The target is the molybdopterin synthase sulfur carrier subunit from Alphaproteobacteria.

Target sequence: MNLKYFAWIAEIIDKREESLEIPSGIETIGQLIDYLSSIDEAYKKAFEKRKSIKFAVNRVLVNENELISKADEVAFFPPMTGG

Starting nanobody, numbered sequentially along its chain: QVQLVESGGGSVQAGGSLRLSCAASGNTDDIEMMGWFRQAPGKEREGVAALFREEGESYYADSVKGRFTVSLDNAKNTVYLQMNSLKPEDTALYYCAAYGETPEESNDDDWWNDYWGQGTQVTVSA

Co-folded model of the target and the binder:
């Protein structure tokens, strides 16, 4: 799975992009976030604000319940609140 | 501070095309993302398209993928939204948005800000 991080998310994780082998049973973005948060403190810190993070799968903007597969590209961006 | 000014909105018949422009001015060097959002009457604001400047990567709502194209002219600090094959459901107020670092920031969350334009109306008639 190819993961991309933007803005303050990338700064906290200290990566803009990575490839990870995702365990079987991870089927949604929400489950992916839980997994990442469990394996490294940097991910846990970045995703403390997960309700404020926007997501995309294969360049399509989605919500936390979107289904994912091992071949997908998943991106995480900061919220756009309008001020 | 960054200022965003949208233009290019208007009325077209279904199947038509429009091109929105958003000119950015001010401290634009630290803008990481520019994009377009829209809000139809009685609906929540939704993301339409986003472009990340350094990576050159573009992201789209599923409802517009294949019809809309976001692009950036770095020399003019202007993001565009080319809208083709327009449908009545594309009728909305379209906002330009940008996200980036503010200069002279500490390590606090305040060093990342979003900026918004005033919006430009797009109306698509059947």
């Amino acid at each position: 799975m190819n993961l991309k991080y933007f803005a303050w998310i990338a700064e906290i994780i200290d990566k803009r992009e990575e490839s990870l082998e995702i365990p079987s049973g991870i089927e949604t973005i929400g489950q992916l976030i839980d997994y990442l948060s469990s394996i490294d403190e940097a991910y846990k810190k970045a995703f403390e604000k997960r309700k404020s993070i926007k997501f995309a799968v294969n360049r399509v903007l989605v919500n936390e319940n979107e289904l994912i597969s091992k071949a997908d590209e998943v991106a995480f961006f900061p919220p756009m609140t309008g001020g | 501070q960054v200022q965003l000014v949208e233009s290019g909105g208007g009325s077209v018949q279904a199947g038509g095309s429009l091109r929105l422009s958003c000119a950015a001015s001010g401290n634009t060097d630290d803008i990481e993302m520019m994009g377009w959002f829209r809000q139809a009457p009685g609906k929540e604001r939704e993301g339409v398209a986003a472009l990340f400047r350094e990576e050159g990567e573009s992201y789209y709502a599923d409802s517009v993928k294949g019809r809309f194209t976001v692009s950036l002219d770095n020399a003019k600090n202007t993001v565009y939204l080319q809208m083709n094959s327009l449908k009545p459901e594309d009728t909305a107020l379209y906002y330009c948005a940008a996200y980036g670092e503010t200069p002279e920031e500490s390590n606090d969350d305040d060093w990342w800000n979003d900026y918004w334009g005033q919006g430009t109306q797009v109306t698509v008639s059947a």

All the structures and outcomes we discuss are computed predictions, and none has been measured.

## Round 1: F52L+E54Q

We begin in the binder's CDR2 with F52L+E54Q, and predicted binding is weaker. In the starting design, F52 rests against target F6 and F77, while E54 forms a salt bridge with target R16. With the ring and the charge both gone, the binder cannot be placed reliably. Either loss could be responsible, and the starting design remains our best so far, the incumbent.

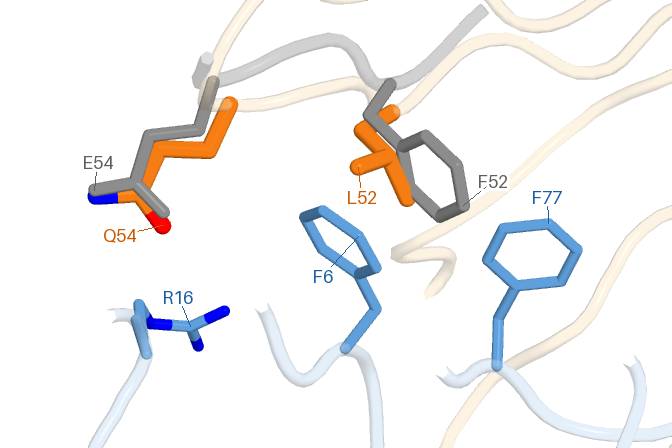
F52L+E54Q near target F6, R16 and F77, with old side chains in gray, new ones in orange and target residues in blue. In every panel, a dashed line is a polar contact in that particular model; the text follows the consensus of the predictions, so the two can differ.

## Round 2: E32Y+S58L+E101Q+D114Q

E32Y+S58L+E101Q+D114Q, spanning all three CDRs, is computed to be unfavorable. In the incumbent, E32 engages target R16 and the A7 backbone, S58 grazes target R59, and D114 hydrogen bonds to target T81 and G82. Neutralizing E101 might ease repulsion from target E11, but the variant has no dependable binding mode to inspect. We cannot single out a culprit, and we keep none of these changes.

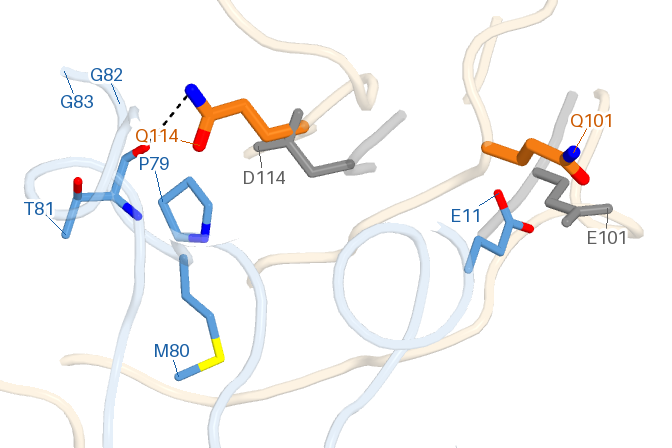
D114Q and E101Q with target E11 and the stretch from P79 to G83.

## Round 3: A97G

With A97G, at the base of CDR3, predicted binding is unchanged. Alanine and glycine both only brush target M80, so the methyl group seems to contribute little. Binder Y99 loses its packing against target W8, and binder W112 against target E11, without apparent cost. The incumbent stays.

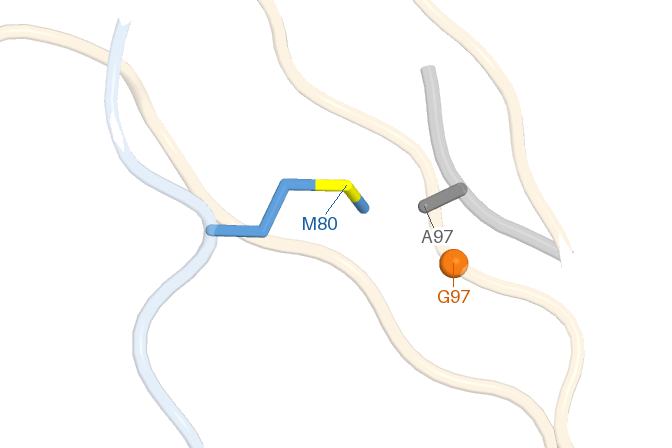
A97G beside target M80.

## Round 4: Y99F

Y99F, in CDR3, is predicted to be tolerated, with no gain. The tyrosine touches target A7, W8, P78 and M80 and hydrogen bonds to W8. Phenylalanine lacks the hydroxyl and keeps only M80. Binder E32 and W112 also lose some packing, but binder W111 now meets target K49, P78 and P79, which may compensate. We retain the tyrosine.

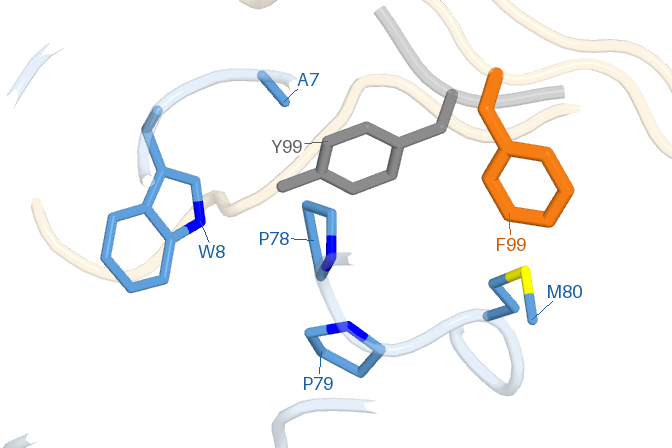
Y99F among target A7, W8, P78, P79 and M80.

## Round 5: F52I

Back in CDR2, we try F52I, and predicted affinity rises. Isoleucine touches the same target rings as phenylalanine, F6 and F77. Nearby, binder M33 trades target M80 for F77, and binder Y59 picks up target L61. A compact, branched side chain may let its neighbors settle better on this hydrophobic patch. F52I enters the incumbent.

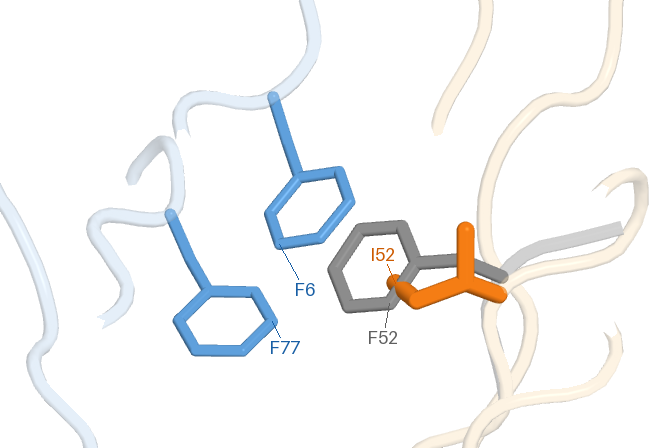
F52I against target F6 and F77.

## Round 6: E55D+E57S+Y99K+G100A

The combination E55D+E57S+Y99K+G100A is computed to be favorable. In CDR2, E55 only skims target F6 in the incumbent, whereas D55 forms a salt bridge with target K4. E57S gives up salt bridges to target K4 and R59, but also removes a negative charge beside target E73.

In CDR3, K99 loses the tyrosine's contacts with target A7 and W8, keeps P78 and M80, and hydrogen bonds to the P79 backbone. Lysine plausibly suits this spot because it has a nonpolar stem and a tip that donates hydrogen bonds. Position 100 makes no lasting contact either way, while binder D114 and W116 gain hydrogen bonds to target T81. All four changes go forward, with the credit undivided.

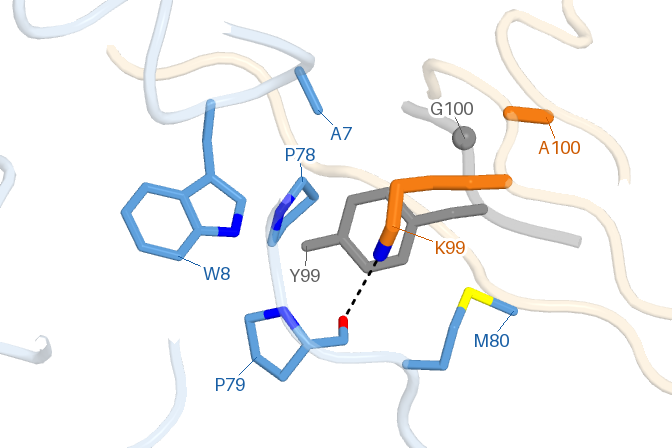
Y99K and G100A with target A7, W8 and P78 through M80.

## Round 7: M34Y+D110S

For M34Y+D110S, predicted binding is improved. Position 34 in CDR1 has no persistent target contact before or after. In CDR3, D110 lightly touches target E11 and serine does not, so some repulsion may be relieved. Yet binder M33 loses target P78, and binder D55 loses its salt bridge to target K4. The contacts do not really explain the gain, but both changes join the incumbent.

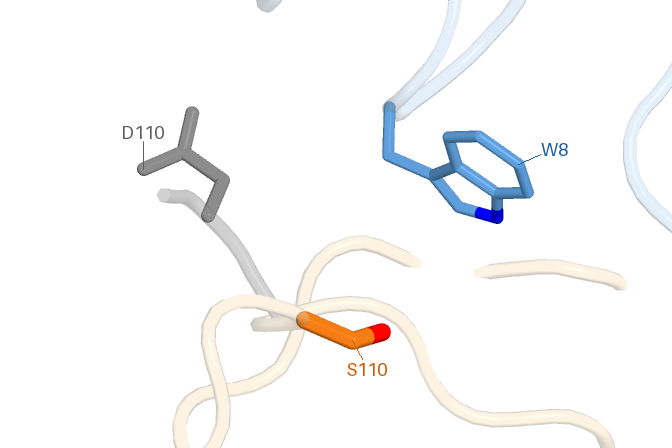
D110S with target W8, the old binder superimposed on the new pose.

## Round 8: S57Q

S57Q leaves predicted binding unchanged. This CDR2 serine just reaches target R59, while the longer glutamine lies against it and hydrogen bonds to both R59 and target K4. Such bonds compete with water and restrain a flexible side chain, which may cancel their benefit. The incumbent keeps serine.

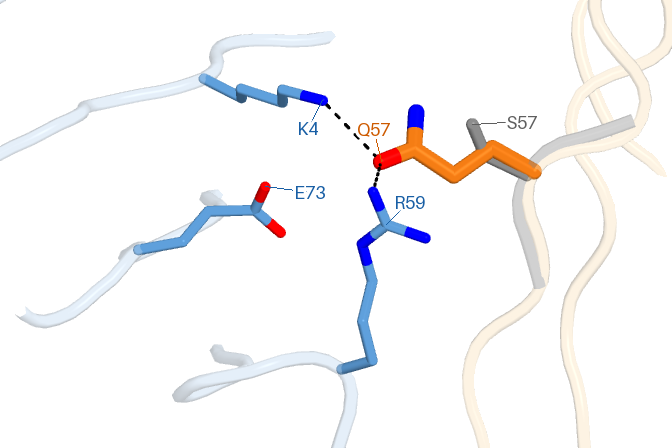
S57Q near target K4, R59 and E73.

## Round 9: I52S+S58H+A98S+S110F

I52S+S58H+A98S+S110F is predicted to be severely damaging. Beforehand, I52 sits against target F6, S58 and A98 graze target R59 and M80 respectively, and S110 has no stable contact. Afterward, no credible complex emerges. Putting a small polar serine against an aromatic patch is a plausible cause, though the other changes could contribute. We discard the set.

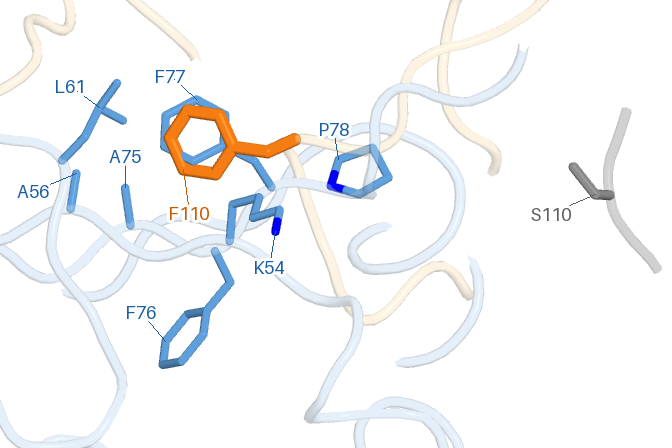
S110F, with the variant overlaid on the earlier pose, near target residues including K54, L61 and F77.

## Round 10: M33E+S58R

With M33E+S58R, predicted affinity falls sharply. In the incumbent, M33 in CDR1 nestles against target F6 and F77, and S58 lies at the edge of target R59. The variant's placement is too uncertain to read, but glutamate would bring a charge onto nonpolar rings, and arginine could repel R59. Neither change is kept.

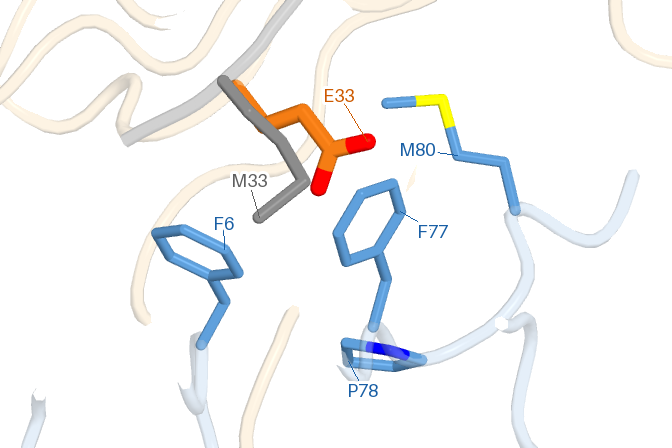
M33E with target F6, F77, P78 and M80.

## Round 11: S106D

S106D, in CDR3, is predicted to be advantageous. Neither serine nor aspartate makes sustained contact with the target, so the contacts offer no explanation. An effect on loop shape or overall charge is conceivable. We carry D106 forward.

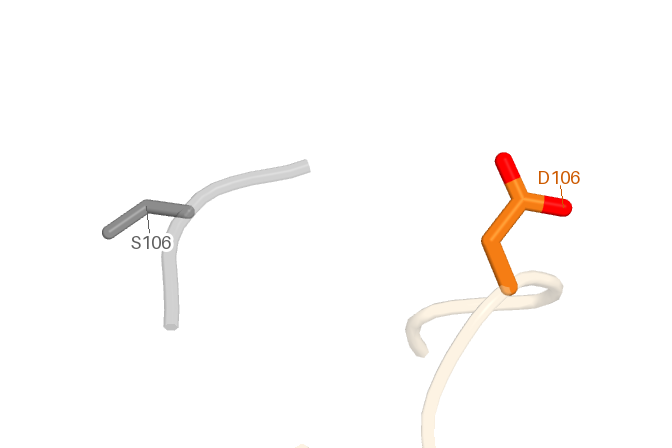
S106D, with the old binder superimposed on the new pose and no target residue near enough to draw.

## Round 12: M33Q+D114A

Next comes M33Q+D114A, for which predicted binding is reduced. Q33 keeps target F77 but loses F6, reaching M80 and the P78 backbone instead. In CDR3, alanine cannot make the hydrogen bonds that D114 offers target T81.

The binder shifts, and its E32, R45 and K99 lose hydrogen bonds to the target backbone at A7, G82 and P79 respectively. New CDR2 contacts with target K4, R16 and F77 apparently do not make up for this. The incumbent stands.

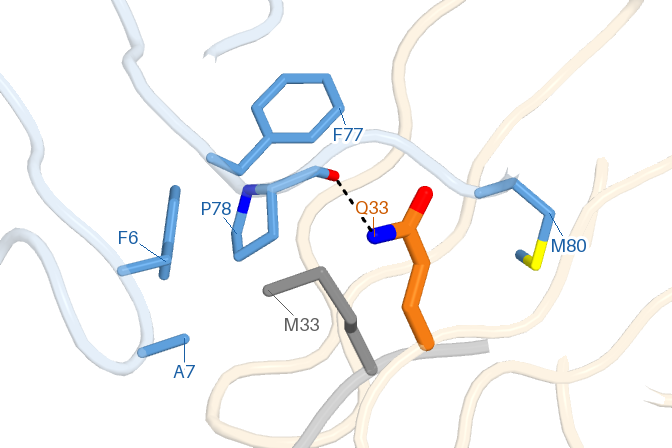
M33Q among target F6, A7, F77, P78 and M80.

## Round 13: S58P+N113T

After S58P+N113T, predicted binding is stronger. Proline, like serine, only skims target R59, and position 113 in CDR3 holds no regular contact in either form. The contacts leave this unexplained, although proline might stiffen the backbone leading into binder Y59 and Y60, which both engage the target. We cannot separate the two changes, and both are adopted.

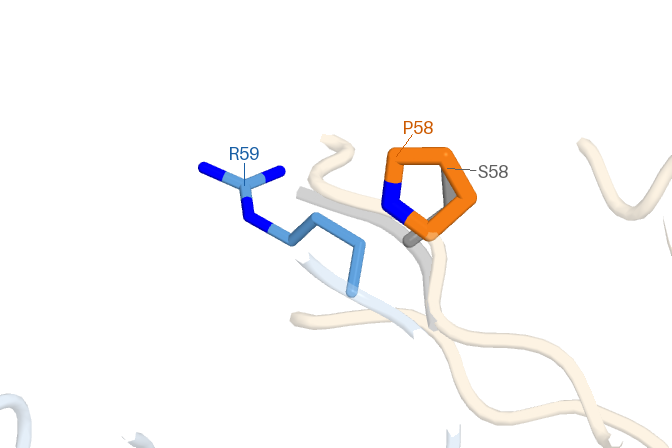
S58P beside target R59.

## Round 14: E32L+M33Q

The CDR1 pair E32L+M33Q is computed to be strongly unfavorable. E32 lies against target F6 and A7 and hydrogen bonds to the A7 backbone, whereas leucine has no polar tip and hardly reaches A7. Q33 retains target M80 but leaves F6 and F77 for P78. Both positions thus let go of F6, which may matter more than the new hydrogen bond from Q33 to the P78 backbone. We keep E32 and M33.

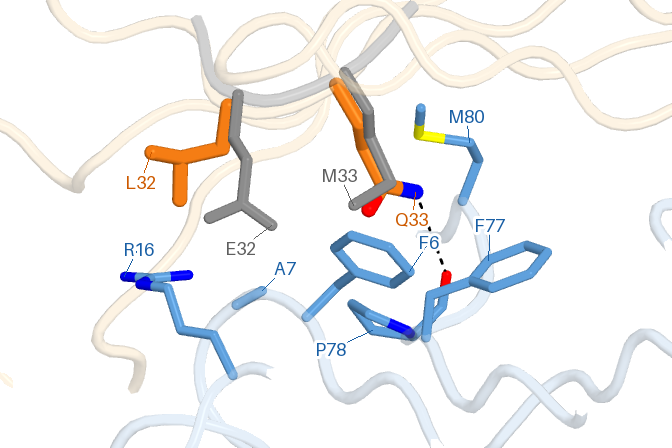
E32L+M33Q with target F6, A7, R16, F77, P78 and M80.

## Round 15: Y59L

With Y59L alone, predicted binding is much weaker. This CDR2 tyrosine spreads across target A56, R59, A75 and F77, and the leucine variant finds no trustworthy placement. Leucine is hydrophobic but lacks the flat ring and the hydroxyl, so hydrophobicity alone appears insufficient here. The incumbent holds.

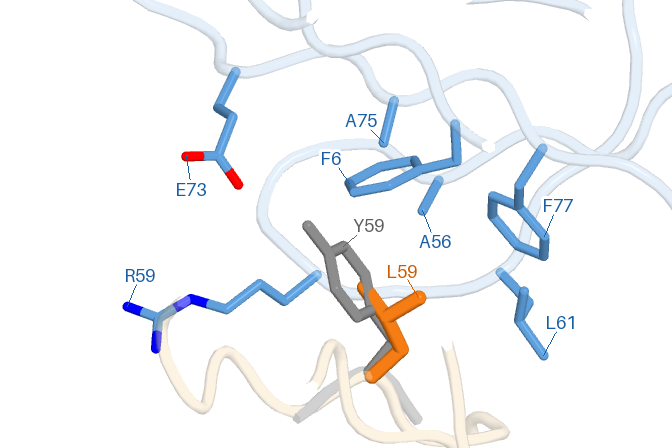
Y59L amid target residues including A56, R59, A75 and F77.

## Round 16: D114A

D114A on its own is predicted to be highly damaging. Aspartate rests on target M80 and hydrogen bonds to both the side chain and backbone of T81, while alanine merely brushes M80 and G82. Framework residues suffer too: binder R45 loses its hydrogen bond to target G82, and binder W116 loses its bond to T81 and its packing against G82. We infer that D114 helps position the target's C-terminal tail, and we retain it.

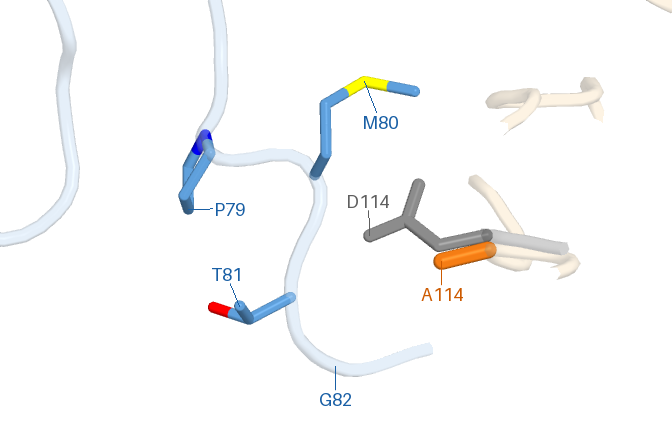
D114A alongside target P79, M80, T81 and G82.

## Round 17: Y59D

When we make Y59D, predicted affinity falls steeply. The ring that covers target A56, R59, A75 and F77 is gone, and no reliable bound arrangement remains. Aspartate could in principle pair with R59, but a short, charged group probably fits poorly on this largely nonpolar surface. Y59 stays.

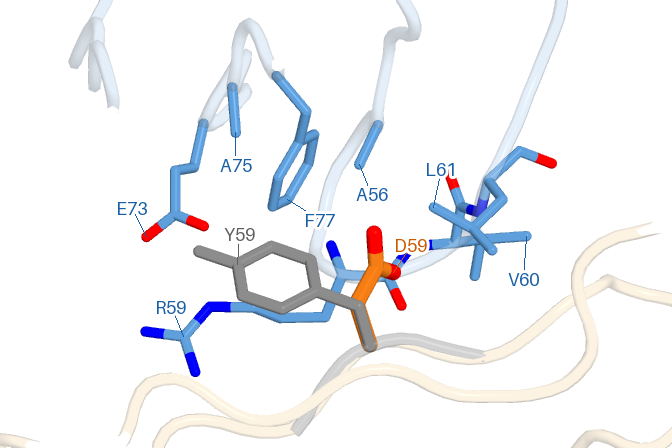
Y59D, with the variant overlaid on the earlier pose, near target residues including A56, R59, E73 and F77.

## Round 18: P58G+Y59F

For P58G+Y59F, predicted binding is greatly reduced. Glycine grazes target R59 as proline does, and phenylalanine keeps the tyrosine's partners, target A56, R59, A75 and F77. Elsewhere, binder R45 loses its hydrogen bond to target G82, while binder E32 gains a salt bridge to target R16. These differences hardly explain so large a drop. Extra backbone flexibility or the missing hydroxyl could be responsible, and neither change is kept.

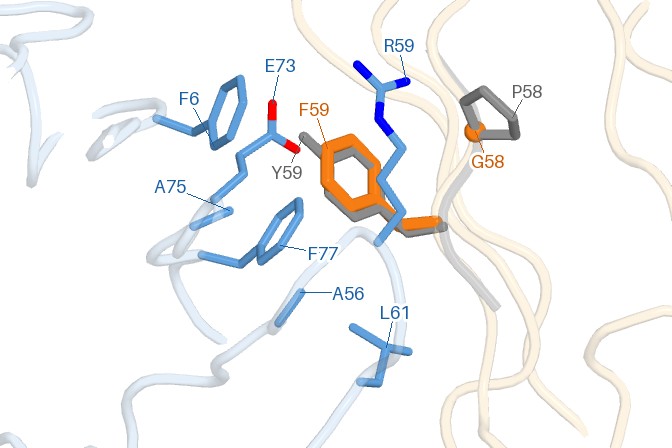
P58G+Y59F with target residues including A56, R59, A75 and F77.

## The design and its target

The best design overall is the incumbent from round 13, whose predicted binding is far stronger than that of the start. It carries M34Y+F52I+E55D+E57S+S58P+Y99K+G100A+S106D+D110S+N113T, and its interface is modelled with confidence.

Final sequence: QVQLVESGGGSVQAGGSLRLSCAASGNTDDIEMYGWFRQAPGKEREGVAALIREDGSPYYADSVKGRFTVSLDNAKNTVYLQMNSLKPEDTALYYCAAKAETPEEDNDDSWWTDYWGQGTQVTVSA

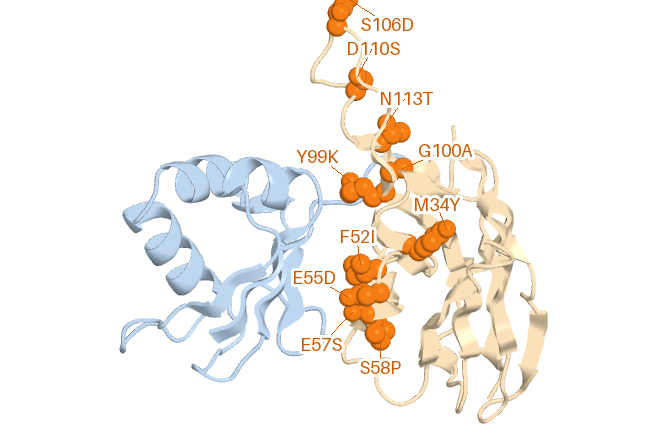
The whole final complex, with the target in pale blue, the binder in pale orange and side chains that differ from the start as orange spheres.

So what does this target want? Over its F6 and F77 patch, the predictions favor nonpolar surfaces of the appropriate shape: methionine at binder position 33, isoleucine rather than phenylalanine at 52, and tyrosine at 59. Around that patch, binder E32 hydrogen bonds to the target's A7 backbone, binder E54 pairs with target R16, and the backbone of binder Y60 bonds to that of target R59 and L61.

Along the target's tail, they favor aspartate at binder position 114 to hold T81, supported by framework F37, R45 and W116. Lysine at 99, which reaches the target's P79 backbone, and proline at 58 are favored as parts of combinations. Aspartate at 106 is favored without any direct contact, whereas extra hydrogen bonds from glutamine at 57 bring no predicted gain.

The predictions argue most clearly against leucine or aspartate at binder position 59 and alanine at 114. With less certainty, because these changes come in groups, they also disfavor polar side chains at 33 or 52, replacing E32, and glycine or bulky residues at 58.